Fitting a minibinder to the charged helices of a carboxymuconolactone decarboxylase-like protein

A surface crowded with lysine, arginine and acidic side chains is a difficult partner, because every charge a binder covers gives up water and needs something in return. That was the problem posed by this largely helical site on a carboxymuconolactone decarboxylase-like domain-containing protein from Pseudomonadota, where charged residues lay among small polar and hydrophobic ones. Nothing was measured at the bench: all structures and outcomes here were computed predictions.

Target sequence: MSSPSSRISYEAFRRDAAQVASALSAMSKAVDDSGLEKPLTELLKIRASQINGCAFCIQFHLNIAREKNIPRAKLDLVAAWHEAPALYSEREQAALAYTEALRSKLHEGVSDALYRKVAEQFPGEQMAFLTAAIANINAWNRIAVALQFAPPVKDEA

Starting binder, 81 residues: RRFPAVYSEDDVYAFLDAAEEPLRELRRRLERGPDPDLEALIDEAEEEIDYVAENPDDDEALDEAFDLLDELLDEYERLRR

Co-folded model of the target and the binder:
């Protein structure tokens, strides 16, 4: 018996659905190996996870971001990045805008104007990897929310 | 169930984070008296943590680390009863 527990824990998911977990990890590895900077991809993962209400993924990627020494102000304000543009590079702003568009209005598509602005910052194959990174975190968000993965909160912060 | 697993850097962090609290609590339990089987499990887990942290690209080691984490979590749950 455990206190507020998962329907299927993150560990059980990795064990019992190992082939699926491996496929999702392979997507993450391909993005990490693509040349996209890890601090940028962690920001968009945190932002997507906030939009999707995934406590597990928010905490998971904040832990990584802190280990990577992403500045605290960038993490604290990422949900409101529009109001603090000086904290984010042009690439980061484009990636965050794309992340929001791909979640909020997917059935409406991505406007040509937005797509061109993002593609200016992510030329060539970078655009495909960026799009896959956003899709990948959205998949994890849905899995974690549905199965109620316990957020990896560090008790002694 | 067994197949060549692919892991990312995120999976290394997942293992390290998930092992932290169980190990802390289980080591605290050893202070109440000797338990050689528990001590061996904890020692093995700590060795695996060190190895994985230094060898993040070793997918086989990470596969073994997650198996060990399952054993660690089972022991952690058993001792909370």
């Amino acid at each position: 018996m455990s206190s507020p527990s998962s329907r299927i824990s993150y560990e059980a998911f990795r064990r019992d659905a190992a082939q699926v977990a491996s496929a999702l990890s392979a997507m993450s590895k391909a993005v990490d190996d693509s040349g996209l900077e890890k601090p940028l991809t962690e920001l968009l993962k945190i932002r997507a996870s906030q939009i999707n209400g995934c406590a597990f993924c928010i905490q998971f990627h904040l832990n990584i971001a802190r280990e990577k020494n992403i500045p605290r102000a960038k993490l604290d304000l990422v949900a409101a990045w529009h109001e603090a543009p000086a904290l984010y590079s042009e690439r980061e702003q484009a990636a965050l805008a794309y992340t929001e568009a791909l979640r909020s209005k997917l059935h409406e598509g991505v406007s040509d104007a937005l797509y061109r602005k993002v593609a200016e910052q992510f030329p060539g194959e970078q655009m495909a990897f960026l799009t896959a990174a956003i899709a990948n975190i959205n998949a994890w968000n849905r899995i974690a929310v549905a199965l109620q993965f316990a957020p990896p909160v560090k008790d002694e912060a | 169930r067994r197949f060549p697993a692919v892991y990312s850097e995120d999976d290394v962090y997942a293992f390290l984070d998930a092992a932290e609290e169980p190990l802390r609590e289980l080591r605290r339990r050893l202070e109440r008296g000797p338990d050689p089987d528990l001590e061996a499990l904890i020692d093995e887990a700590e060795e695996e943590i060190d190895y994985v942290a230094e060898n993040p690209d070793d997918d086989e080691a990470l596969d073994e680390a997650f198996d060990l984490l399952d054993e660690l979590l089972d022991e952690y749950e058993r001792l909370r009863r």

The binder met the target through its N-terminal loop and its first and third helices. Each variant was built on, and compared with, the working design, meaning the best one found up to that point.

D11L replaced the binder's Asp11, in the first helix, which formed a salt bridge with target Arg14 and a hydrogen bond with target Ser25. Under this mutation, predicted affinity fell steeply, and the binder could no longer be placed reliably. Leucine is similar in size to aspartate but can make neither interaction, so it probably left both polar partners covered and unsatisfied.

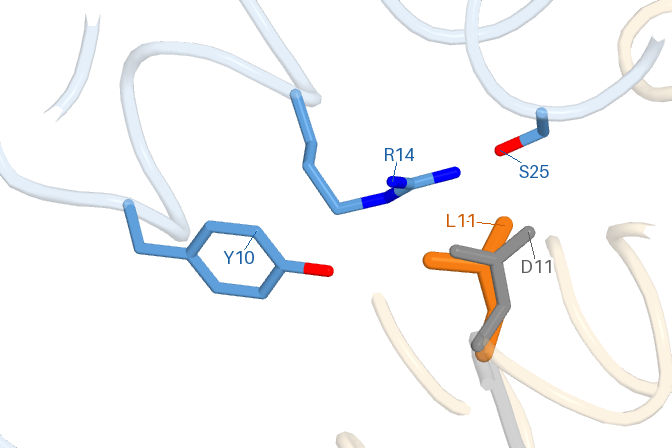
D11L laid onto the earlier design's pose, with the old side chain in gray, the new one in orange, and target Tyr10, Arg14 and Ser25 in blue. In every panel, a dashed line is a polar contact in that particular model; the text follows the consensus of the predictions, so the two can differ.

Further along that helix, D17G removed an aspartate that hydrogen-bonded to target Asn63 and paired with target Lys154. The variant's predicted binding was on par with that of the working design. Gly17 kept no lasting contact, suggesting that those polar interactions had been worth little more than the water they displaced.

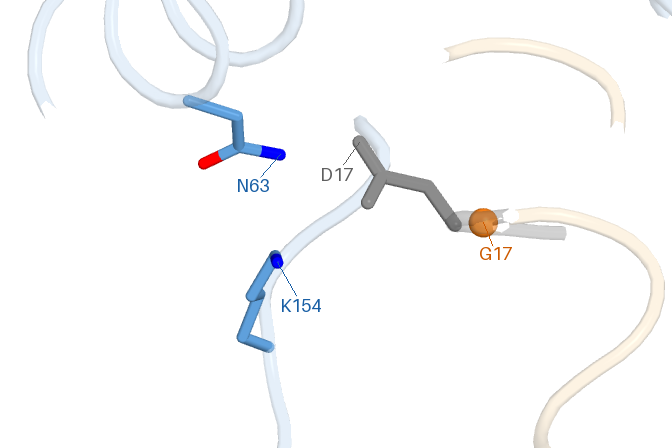
D17G beside target Asn63 and Lys154.

V6A/R80K altered the binder's loop residue Val6, which lay against target Ala26 and made a backbone hydrogen bond to target Ser22, along with Arg80, off the interface in the third helix. Together they lowered predicted affinity and left the binding mode uncertain. Alanine keeps the backbone groups, so lost side-chain packing was a plausible cause, but the two mutations were not separated.

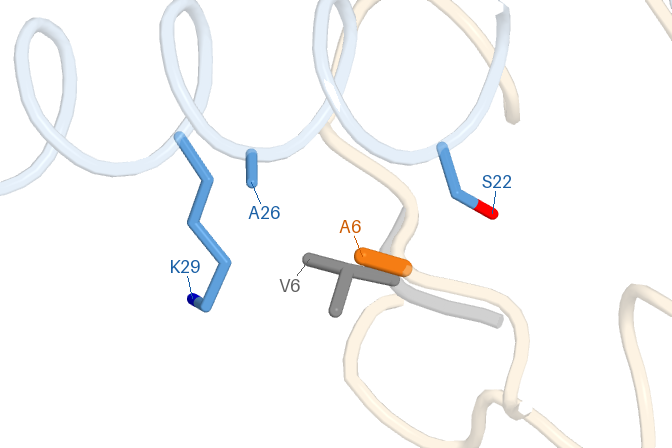
V6A beside target Ser22, Ala26 and Lys29.

E77H changed a third-helix glutamate that only grazed target Met1 and Ser2. The model suggested that this left affinity where it was. His77 made no persistent contact, as might be expected at the fringe of the site.

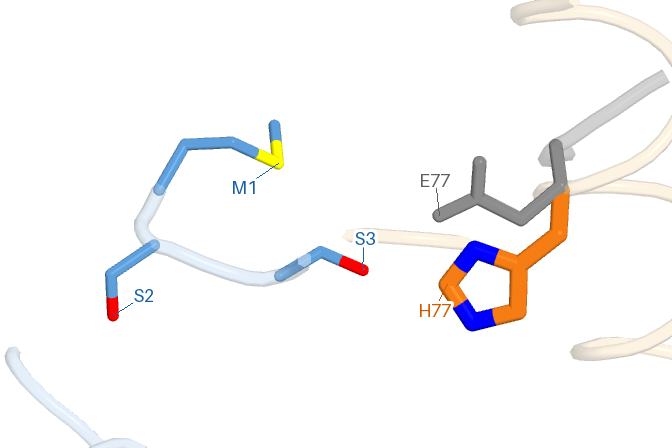
E77H with target Met1, Ser2 and Ser3.

S8H put a ring in place of the binder's Ser8, a loop residue nestled against target Ser28 and Lys29. Predicted affinity dropped sharply, and no dependable docking emerged. The likeliest explanation was a lack of room between the loop and the target helix.

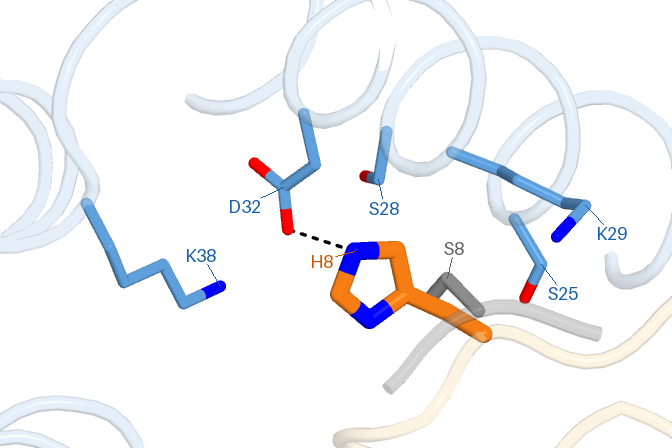
S8H among target Ser25, Ser28, Lys29, Asp32 and Lys38.

S8W/F66N changed the same serine together with Phe66, which rested on target Arg14 from the binder's third helix. Modelled binding was far weaker than that of the working design, again without a trustworthy pose. Crowding at position 8 would fit both this and the histidine result, although losing the aromatic face over the arginine could also have contributed.

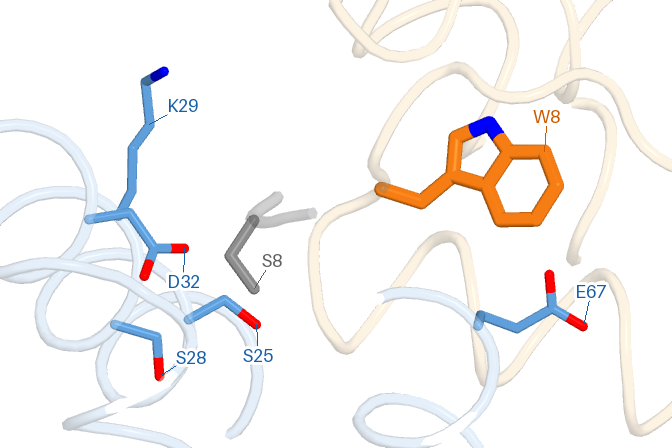
S8W laid onto the earlier design's pose, with target Ser25, Ser28, Lys29, Asp32 and Glu67.

Y13F took the hydroxyl off the binder's Tyr13, a first-helix residue lying across target Ile64 and Glu67. This kept predicted affinity essentially unchanged. Phe13 retained those contacts and also reached target Asn63, so the hydroxyl appeared dispensable.

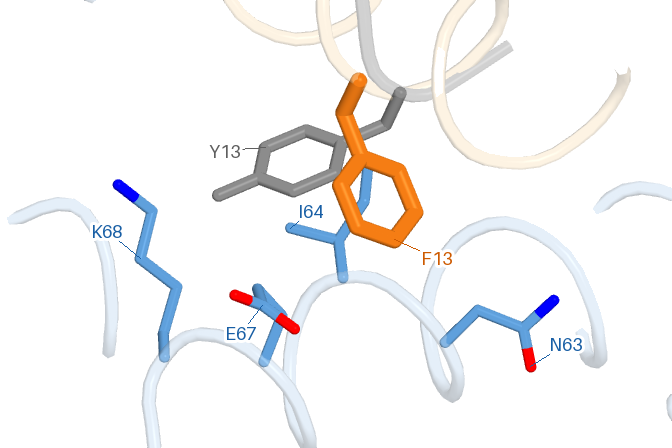
Y13F against target Asn63, Ile64, Glu67 and Lys68.

D17F/E77R revisited the binder's Asp17, partner of target Asn63 and Lys154, and Glu77, near the target's N terminus. The model put affinity higher than before, and this variant became the working design. Phe17 settled against target Phe60, Asn63 and Ile64, while Arg77 found no regular partner. Covering that mostly hydrophobic patch with a ring was a reasonable explanation, but Arg77 also shifted the charge of an acidic binder, and neither mutation was tried alone.

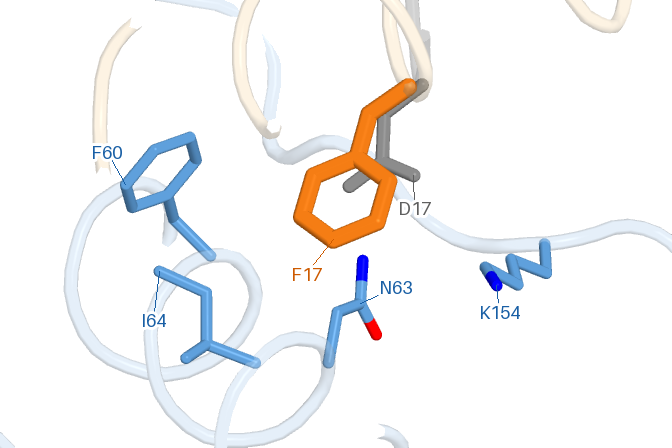
D17F with target Phe60, Asn63, Ile64 and Lys154.

Y13A/L73S shortened the binder's Tyr13, over target Ile64 and Glu67, and Leu73, which leaned on target Glu11 from the third helix. With these mutations, computed affinity went down. Ala13 reached only Ile64, and Ser73 hardly met Glu11. Reduced packing probably mattered, though the loss could not be apportioned between the sites.

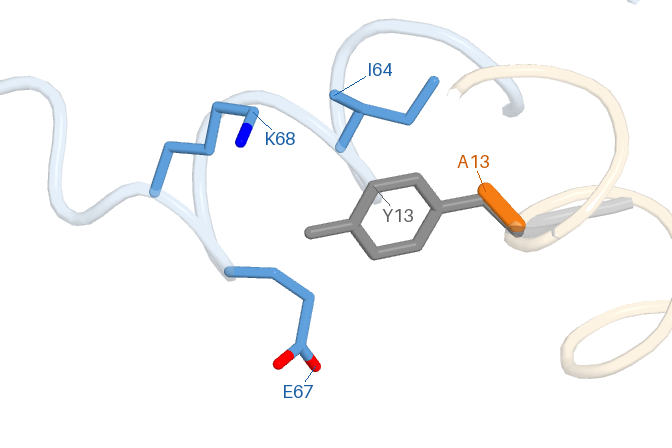
Y13A near target Ile64, Glu67 and Lys68.

F66W/D70Y changed the third helix where Phe66 covered target Arg14 and Asp70 formed a salt bridge with target Arg15. Predicted binding matched that of the working design. Trp66 stayed on Arg14, while Tyr70 lay against target Glu11 and Arg15 and hydrogen-bonded to the latter's backbone. The binder's Ala18 also met target Glu11, but its Arg77 came near the like charge of target Arg15. Gains and losses may have cancelled.

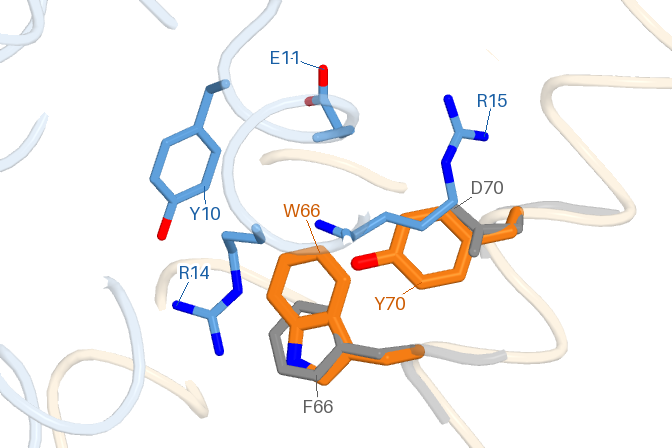
F66W/D70Y with target Tyr10, Glu11, Arg14 and Arg15.

L69K introduced a positive charge in the third helix, where Leu69 had only brushed target Glu11. It cut predicted affinity severely. Lys69 did form a salt bridge with that glutamate, but the binder's Leu73 lost its contact with it. The leucine may have helped seat the helix in a way that an ion pair could not replace, although the contacts hardly explained so large a fall.

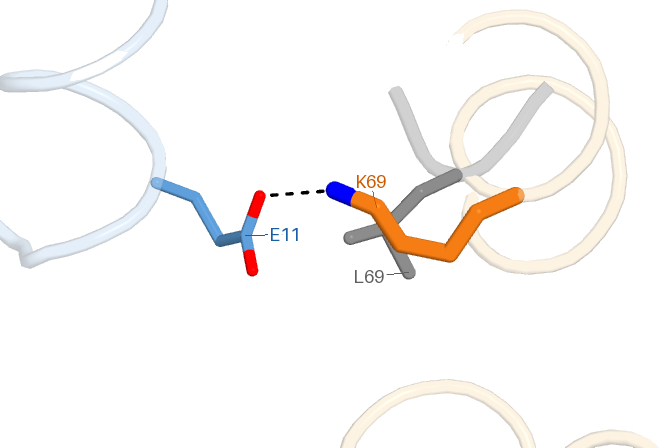
L69K beside target Glu11.

P4K replaced a proline in the binder's N-terminal loop that made glancing contact with target Ser22. According to the model, affinity rose, and the mutation joined D17F/E77R in the working design. Lys4 itself still only skimmed Ser22, but the neighbouring Phe3 gained contact with target Ala18. Releasing the proline's backbone constraint may have let the loop settle closer; the added positive charge was another possibility.

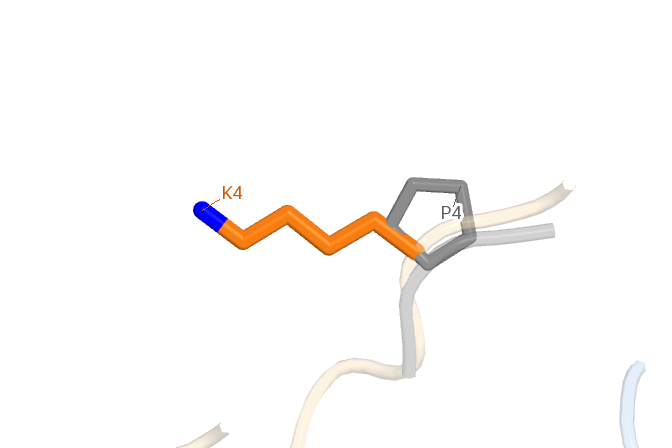
P4K, with no target residue close enough to be drawn.

Y7F/A53R altered the loop's Tyr7, loosely adjacent to target Arg14, Ser25 and Lys29, and Ala53, off the interface in the binder's second helix. Predicted affinity held steady. Phe7 kept the same faint contacts and Arg53 made none, so neither change seemed to disturb the site.

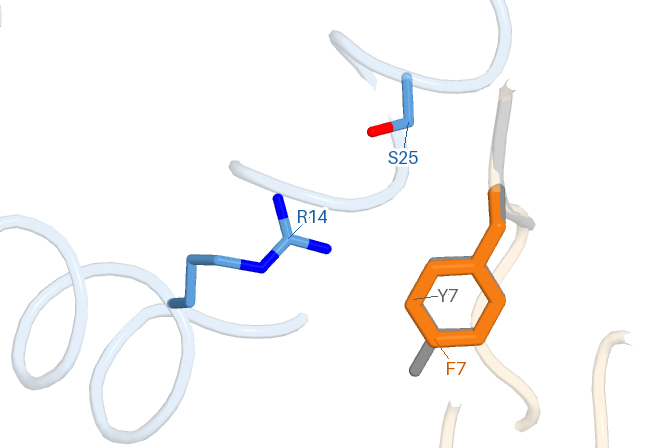
Y7F near target Arg14 and Ser25.

E21R reversed the charge of a first-helix glutamate that had been near target Asp155 at the start but had no stable contact in the working design. The variant's computed binding was comparable to that of its parent. Arg21 formed a salt bridge with Asp155, but so close to the target's C terminus the pair was probably too exposed and mobile to add much.

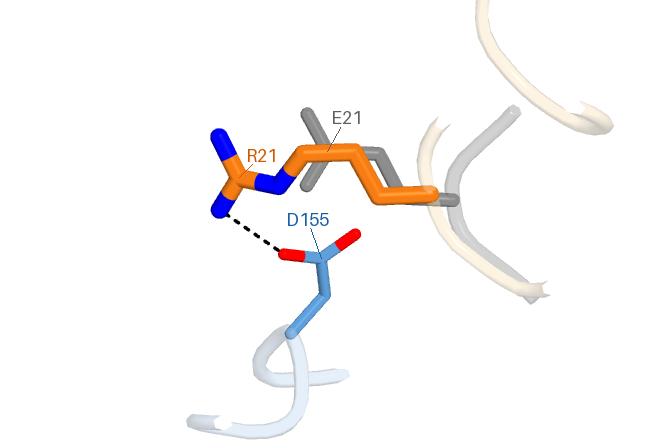
E21R with target Asp155.

A5P changed the loop's Ala5, which lightly touched target Ser22. This made no appreciable difference to predicted affinity. Pro5 kept that light contact, and the backbone here presumably suited a proline already, so any cost of proline in this loop depended on its position.

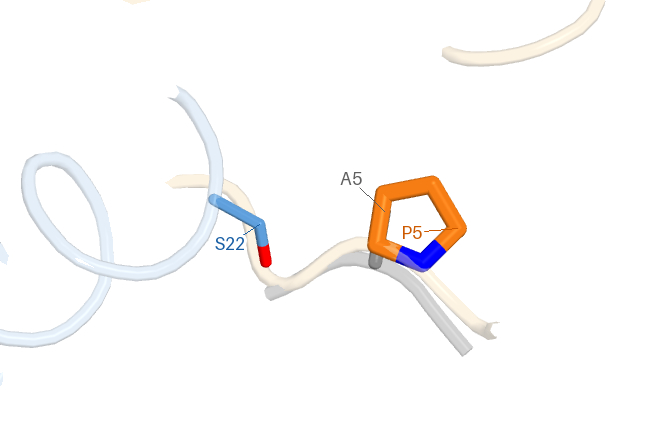
A5P beside target Ser22.

L30I exchanged a first-helix leucine that did not engage the target. The model left affinity about where it had been. Ile30 also stayed clear of the interface, and the fold apparently accepted the similar side chain.

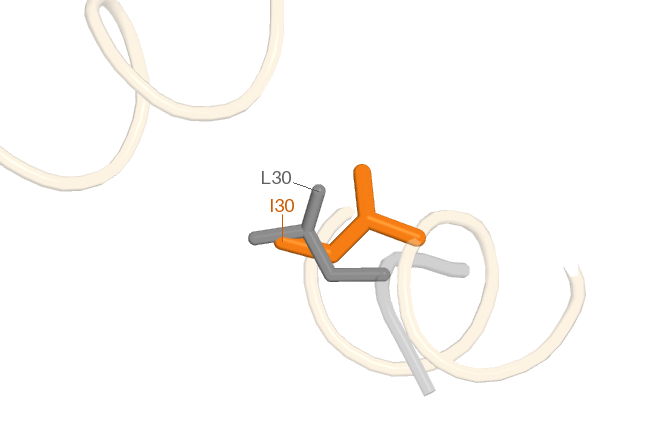
L30I, with no target residue near enough to appear.

F17Y added a hydroxyl to the binder's Phe17, which by then contacted target Phe60, Asn63, Ile64 and Lys154. Under this mutation, expected affinity stayed level. Tyr17 traded Ile64 for target Pro152, the binder's Tyr13 gained target Phe60, and its Glu20 lost a salt bridge with target Lys154. The patch seemed able to accommodate either ring with some rearrangement.

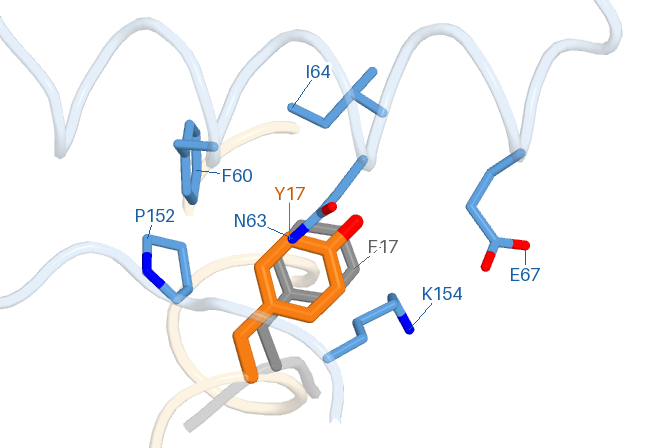
F17Y among target Phe60, Asn63, Ile64, Glu67, Pro152 and Lys154.

E20D shortened that first-helix glutamate, paired with target Lys154 in the working design. Binding was predicted to be much the same. Asp20 no longer held the lysine, another sign that ion pairs with the target's tail contributed little.

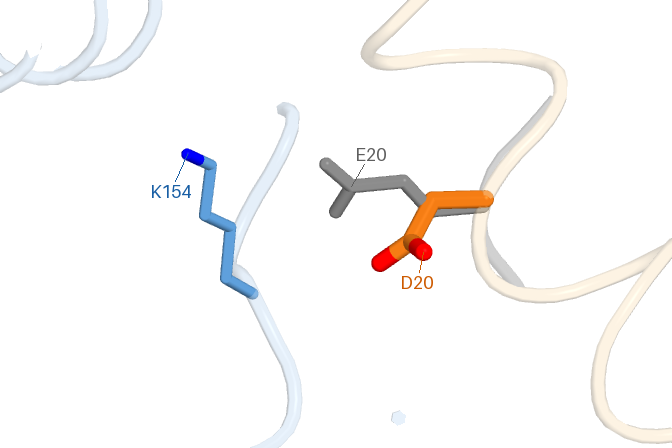
E20D near target Lys154.

A14S/E20M changed the binder's Ala14, tucked against target Tyr10 and Phe60 from the first helix, along with Glu20, the partner of target Lys154. The combination reduced predicted affinity. Ser14 kept both aromatic contacts and added a hydrogen bond to Tyr10, while Met20 had no lasting partner. Since that salt bridge had already proved expendable, a hydroxyl in a nonpolar niche was a plausible cost, but an effect of methionine could not be excluded.

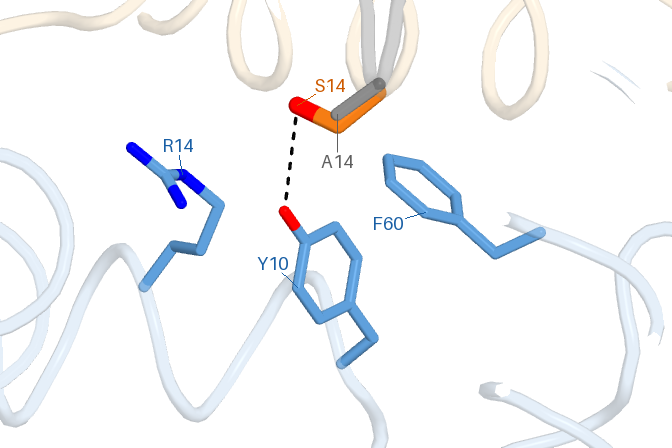
A14S with target Tyr10, Arg14 and Phe60.

The best design overall carried P4K/D17F/E77R. Its predicted binding was much stronger than that of the starting binder, and its interface was modelled with confidence.

Final sequence: RRFKAVYSEDDVYAFLFAAEEPLRELRRRLERGPDPDLEALIDEAEEEIDYVAENPDDDEALDEAFDLLDELLDEYRRLRR

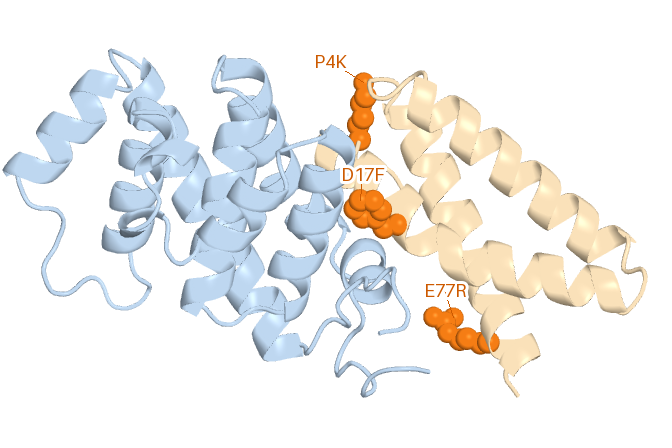
The final complex, with the target in pale blue, the binder in pale orange and the side chains that differ from the start as orange spheres.

For this target, the predictions favored a polar anchor with hydrophobic packing alongside it. The anchor was the binder's Asp11, facing target Arg14 and Ser25, with a small residue at binder position 8. The binder's Glu9 paired with target Lys68, and its Asp10 with target Lys38 and Lys45, but neither was varied. Around target Phe60 and Ile64, the best-ranked design placed aromatic rings at binder positions 13 and 17, where phenylalanine and tyrosine were interchangeable, and alanine at 14. In the loop, the predictions preferred lysine to proline at 4, with Phe3 and Val6 lying along the target helix. In the third helix, they supported keeping Leu69, and were consistent with an aromatic at 66 and leucine at 73, though evidence for those two, as for Val6 and Ala14, came from paired mutations. They argued against leucine at 11, bulk at 8 and lysine at 69, and gave no reward for salt bridges to the target's C-terminal tail.